Biochemist: The target is a PA2169 family four-helix-bundle protein from Dyella: MNTDYDVNILSGLIGATMDSARHYRKVADNIGNPRIRALFEHLSIQRKLIALELQEQRTAICGNPQSEGILTIHPLRLFGNLRHAMDYGYCALIDEVERCEERIKAKYEHALTDGRLSAPSRTVVQNAYASVQEGCADMHALKRYPHAEQVHGELLEQR

The starting nanobody, numbered sequentially, is: QVQLQESGGGLVQPGGSLRLSCAASGSSFRYDDMGWYRQPPGKQREWVATISNRGSTLYADSVKGRFAISRDNAKNTVYLQMNDLKPEDTAVYYCNALGPRHFSWGQGTQVTVSS

Predicted complex (target, then binder):
């Protein structure tokens, strides 16, 4: 009973989280500033790690014999505008990233307010949610200081 | 302020092994994701491997099965075990720490794989 529900919720979160990872990789590949590029590279990798942890929980529930790679990805347009926003400059890009992060955060919040997640699945989703919240905070900080060196880069430490 | 110091690089023949270490000081190491990057001669820095604060690992395709990242939170150290080294693994290897409000690189350690 919880098995089918948990698998459906985890699959949706995996899909959204992997979509963010792919788009952050694309952003990083097109950023010339090395500090900002590294931040987006980190975000992409973080989202892959989160998705992996969610996938491990889904596999533990399913016993891993069937098609676990079937991400029935409904058309995820959460990050579809990132390439376009890059054409309008750094501030527009950061605004769009922030908007996409809030959408992902909301998906996690909805999953956690549902009382039907099993305890093991809830724990994994809560851990992933905490990481998503940190990413949102990083984007808010970049919005106040559009040059990473003022907030996350050279002030923290490169010499 | 996080300071990172890489060590363990050197000259090695193809097929050989090296273990890189990165010691961190002055931070909440156990809460940071830790990573290794490398910069081959004349090329951009590229990602190699990452280990999350919970111990989950990811690897670049070019090093999967040959490299292993690990961490020792008691020693504030991250490691990169590199096996079956190839000439294309020649690079300066950098350790990286990224937490919610900080982003740090080490100074790098040279790895040279040559006959």
């Amino acid at each position: 009973m919880n098995t089918d529900y948990d698998v459906n919720i985890l699959s949706g979160l995996i899909g959204a989280t992997m979509d963010s990872a792919r788009h952050y990789r694309k952003v990083a590949d097109n950023i010339g500033n090395p500090r900002i590029r590294a931040l987006f590279e980190h975000l992409s990798i973080q989202r892959k790690l989160i998705a992996l942890e969610l996938q491990e929980q889904r596999t533990a529930i399913c016993g891993n014999p069937q098609s676990e790679g079937i991400l029935t990805i409904h058309p995820l347009r959460l990050f579809g505008n990132l390439r376009h926003a890059m054409d309008y400059g750094y501030c527009a890009l950061i605004d769009e990233v922030e908007r996409c992060e809030e959408r992902i955060k909301a998906k996690y919040e909805h999953a956690l307010t549902d009382g039907r997640l099993s305890a093991p699945s809830r724990t994994v989703v809560q851990n992933a949610y905490a990481s998503v919240q940190e990413g949102c905070a990083d984007m808010h900080a970049l919005k106040r200081y559009p040059h990473a060196e003022q907030v996350h880069g050279e002030l923290l430490e490169q010499r | 302020q996080v300071q990172l110091q890489e060590s363990g690089g050197g000259l090695v023949q193809p097929g050989g092994s090296l273990r890189l270490s990165c010691a961190a000081s002055g931070s909440s190491f156990r809460y940071d994701d830790m990573g290794w990057y490398r910069q081959p001669p004349g090329k951009q820095r590229e990602w190699v491997a990452t280990i999350s604060n919970r111990g989950s690992t990811l690897y670049a395709d070019s090093v999967k099965g040959r490299f292993a990242i690990s961490r020792d939170n008691a020693k504030n150290t991250v490691y990169l075990q590199m096996n079956d080294l190839k000439p294309e693994d020649t690079a300066v290897y950098y350790c990286n720490a990224l937490g919610p409000r900080h982003f740090s690189w080490g100074q790098g350690t040279q790895v040279t794989v040559s006959s």

Structural biologist: Every structure and outcome here is predicted, and none is measured.

Biochemist: The first round makes S56T in the binder's CDR2 and P100G in CDR3. S56 hydrogen-bonds to target E53, and P100 rests against target E134. Is predicted binding stronger, weaker or unchanged?

Structural biologist: Stronger, so both swaps stay. The binder shifts, and G100 has no lasting contact. T56 keeps the hydrogen bond and also reaches target L52. Its extra methyl may suit that leucine, though glycine's flexibility could also contribute.

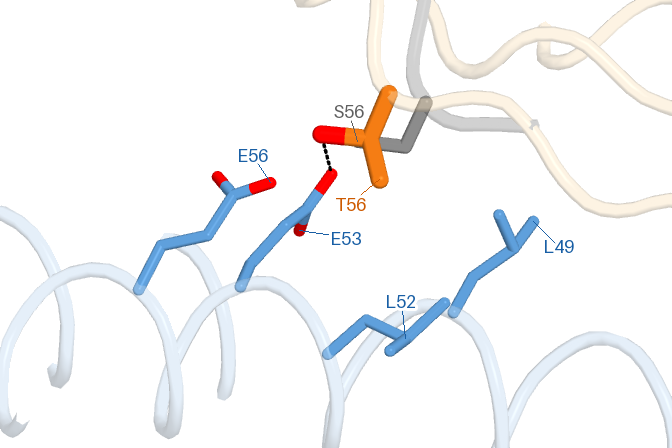
S56T near target L49, L52 and E53, with the old side chain gray, the new one orange and target residues blue. In every panel, a dashed line is a polar contact in that particular model; the discussion ignores those that don't recur across predictions.

Biochemist: Next come L98I and G99Y in CDR3. L98 lies against target H42, I45 and Q46, while G99 grazes H42. What happens to the modelled interaction?

Structural biologist: It loosens. I98 retains only H42, and Y99 finds no partner. Isoleucine's branch near the backbone may fit poorly, or the loop may need its glycine.

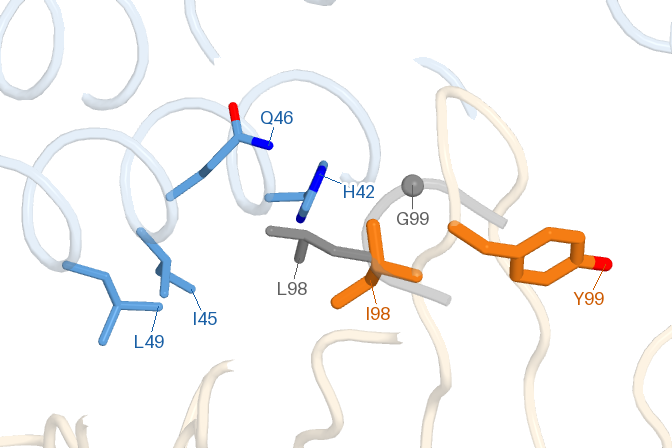
L98I and G99Y with target H42, I45 and Q46.

Biochemist: Take L58K in CDR2 with R101K in CDR3. L58 nestles against target K48 and L49, and R101 forms a salt bridge with target D138. Are they predicted to strengthen or weaken binding?

Structural biologist: To weaken it greatly. The binder docks differently, with neither lysine engaged. I suspect a positive charge suits the patch beside K48 poorly.

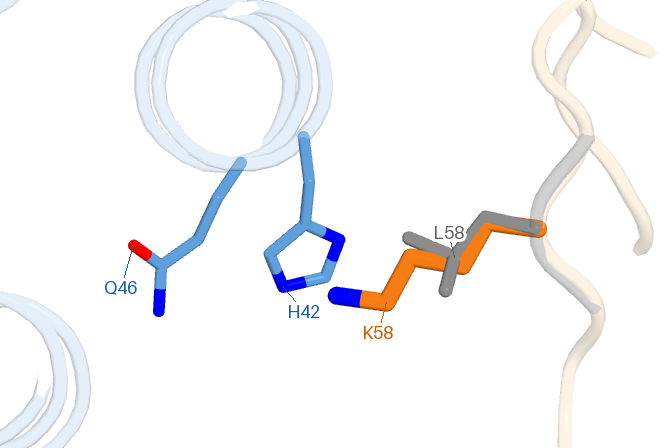
L58K with target H42 and Q46, the old binder overlaid on the new pose.

Biochemist: Now T50L in CDR2 with G99K. T50 touches target L49, and G99 skims target H42. Is the binder expected to be less effective?

Structural biologist: Yes, much less. L50 adds target I45, but the binder shifts and K99 has no partner. Leucine's bulk or the lost glycine may outweigh the added contact.

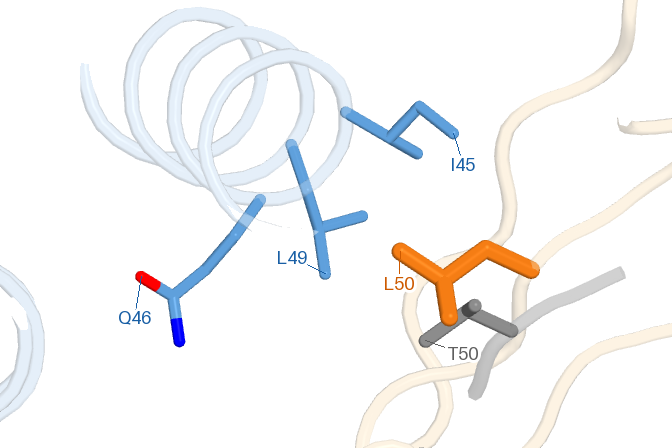
T50L with target I45, Q46 and L49.

Biochemist: What about T57I in CDR2 with G99A? The old residues only brush target L52 and H42, respectively. Harmful or helpful in the model?

Structural biologist: Harmful. I57 stays at the fringe, and A99 makes no lasting contact. Neighbours gain contacts as the binder shifts, so contacts don't explain the decline.

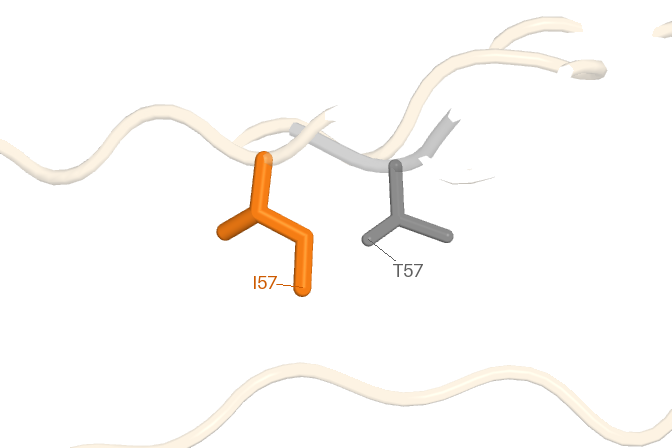
T57I, with no target residue close enough to draw.

Biochemist: Then T50M and T57S, where T50 meets target L49 and T57 grazes target L52. Is affinity likely to rise or fall?

Structural biologist: It is predicted to fall. M50 spreads across target H42, I45 and L49, while S57 remains peripheral. As with leucine, a larger residue at 50 may nudge the binder out of place.

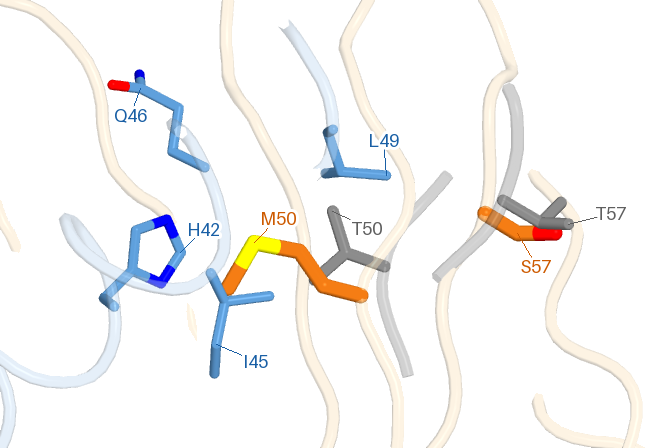
T50M and T57S with target H42, I45 and L49.

Biochemist: L98H and R101N replace the leucine against target H42, I45 and Q46 and the arginine paired with target D138. Stronger, weaker or unchanged?

Structural biologist: Predicted stronger, making this the best design so far. N101 gives up the salt bridge, but H98 hydrogen-bonds to both H42 and D138. Histidine can donate and accept hydrogen bonds, which plausibly suits this polar spot, though neither swap is tested alone.

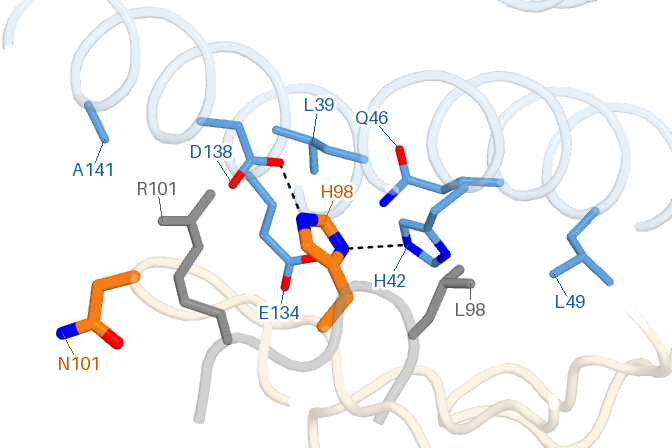
L98H and R101N with target H42, E134 and D138.

Biochemist: Now T57A with H98L. T57 skims target L49 and L52, and H98 holds those hydrogen bonds. What does that do to the interaction?

Structural biologist: Nothing notable in the prediction, and neither swap is kept. The binder docks differently, however, with A57 out of contact and L98 against target K48 and L49. This says little about leucine in histidine's former site.

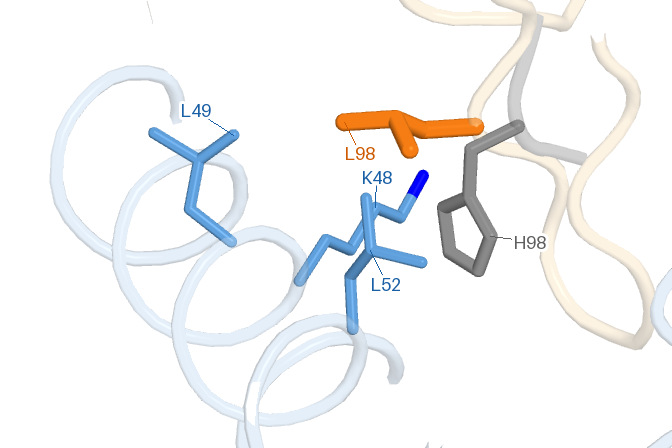
H98L with target K48, L49 and L52, the old binder overlaid on the new pose.

Biochemist: Consider R54K in CDR2 with G100D. R54 touches target N127 and forms a salt bridge with target E53, while G100 grazes target E134 and A137. Does predicted binding strengthen or weaken?

Structural biologist: It weakens. The binder relocates, with K54 pairing with target D29 and D100 meeting target R22. Aspartate may be unwelcome near acidic E134, or lysine may hold E53 less well.

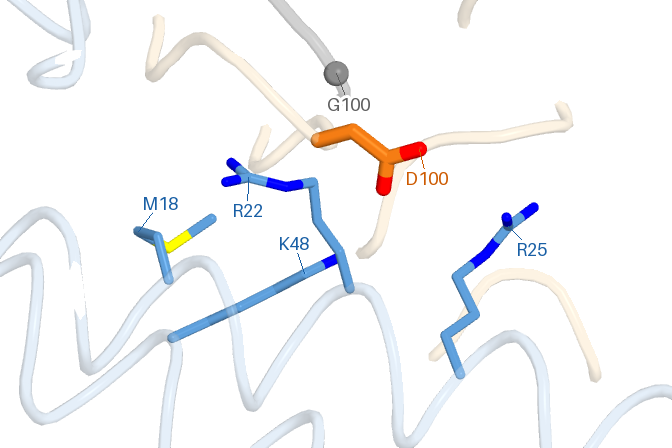
G100D with target M18, R22 and R25, the old binder overlaid on the new pose.

Biochemist: G99L and F103L are both in CDR3. G99 now brushes target E134 and D138, and F103 covers target A38, L39 and H42. Is the binder less effective?

Structural biologist: Yes, by prediction. L99 engages nothing, L103 loses L39, and binder W105 leaves A38. Leucine probably covers this patch less fully than an aromatic ring, though losing glycine may also cost.

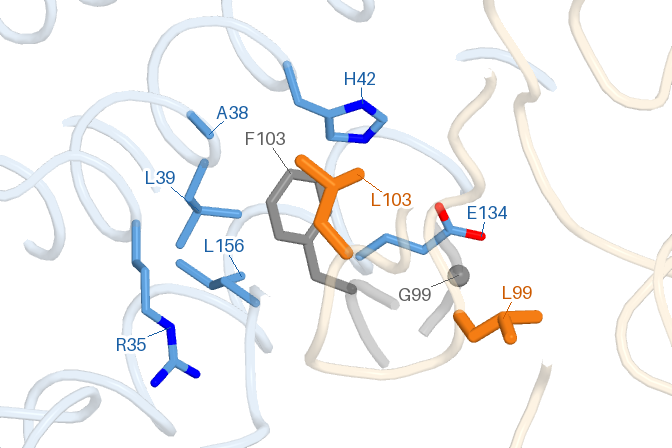
F103L and G99L with target A38, L39 and H42.

Biochemist: Next, D33Y in CDR1 with N53P in CDR2. D33 sits near the like-charged target E134, and N53 has no lasting contact. Harmful or helpful?

Structural biologist: Helpful in the model, and both carry forward. Y33 lies against target H42, Q46 and L49 and hydrogen-bonds to S131. Trading repulsion for a well-seated ring is the likely reason, although P53, still out of contact, could shape its loop.

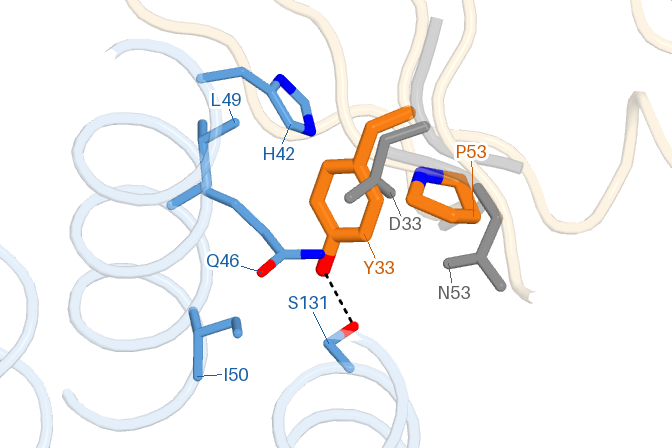
D33Y and N53P with target H42, Q46, L49 and S131.

Biochemist: How about T57M with S104D in CDR3? T57 grazes target L49 and L52, and S104 hydrogen-bonds to target E157. Is affinity gained or lost?

Structural biologist: Probably neither; predicted affinity holds, and the swaps are dropped. M57 merely skims L49, and D104 trades the hydrogen bond for contact with target E154. That target loop may be flexible enough to adapt.

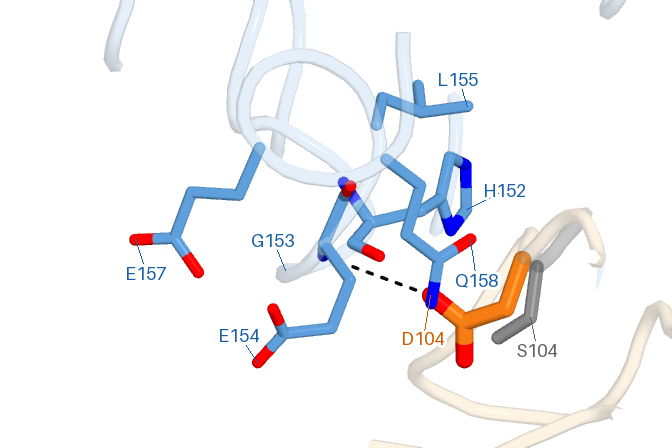
S104D with target E154, L155 and E157.

Biochemist: Now S52K in CDR2 with H98L. S52 hydrogen-bonds to target E53, and H98 to target H42 and D138. Stronger, weaker or unchanged?

Structural biologist: Predicted far weaker, with no reliable placement from which to read contacts. H98L appeared earlier in a neutral pair, so crowding by K52 is a suspect, but the background has changed since.

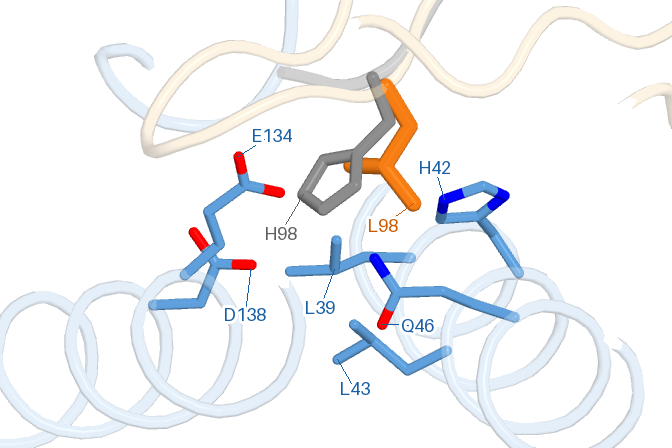
H98L with target H42 and D138, the variant overlaid on the earlier design's pose.

Biochemist: Take Y33L with N101R. Y33 touches target H42, Q46 and L49 and hydrogen-bonds to S131, while N101 brushes target E154. What happens to the modelled interaction?

Structural biologist: It loosens sharply. L33 loses S131 but keeps the rest, R101 only grazes target L155, and binder W105 loses target A38 and R159. Tyrosine's reach and hydroxyl probably matter, though arginine may share the blame.

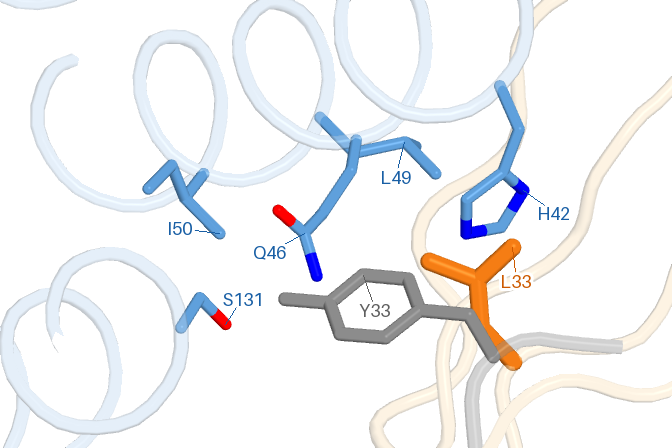
Y33L with target H42, Q46, L49 and S131.

Biochemist: And T57N with S104R? Again, T57 skims target L49 and L52, and S104 hydrogen-bonds to target E157. Does predicted binding strengthen or weaken?

Structural biologist: Neither, so they aren't kept. N57 stays marginal. R104 forms salt bridges with target E154 and E157, while binder W105 loses target R159. Such bridges may be too exposed to add much.

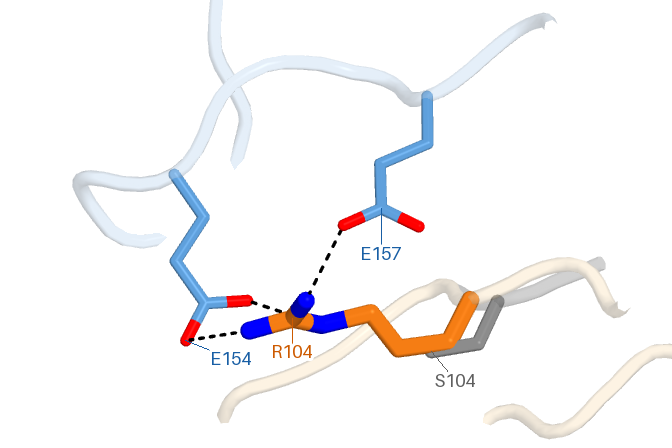
S104R with target E154 and E157.

Biochemist: Which design is best overall?

Structural biologist: The one carrying D33Y, N53P, S56T, L98H, P100G and R101N, confidently modelled and predicted to bind far better than the start: QVQLQESGGGLVQPGGSLRLSCAASGSSFRYDYMGWYRQPPGKQREWVATISPRGTTLYADSVKGRFAISRDNAKNTVYLQMNDLKPEDTAVYYCNAHGGNHFSWGQGTQVTVSS

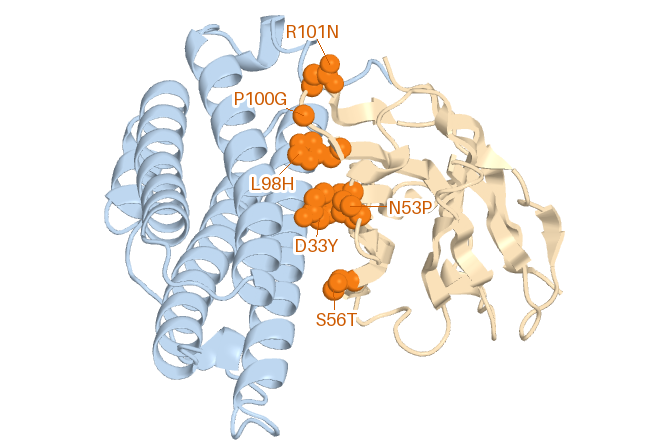
The final complex, target pale blue and binder pale orange, with side chains that differ from the start as orange spheres.

Biochemist: So what does this target want?

Structural biologist: The predictions favor covering its helical face from A38 to E53. Binder Y33 and F103 supply rings around target H42, while W47, T50 and L58 cover target I45 and L49. Binder S52, R54 and T56 give target E53 hydrogen bonds and a positive charge, H98 links target H42 and D138, and W105 meets target A38 and R159.

Since swaps come in pairs, the cautions are tentative. The predictions favor avoiding bulk at binder 50, lysine at 52 or 58, acids near target E134, leucine in place of those rings, and any replacement of G99. Binder positions 57 and 104 appear to offer little gain.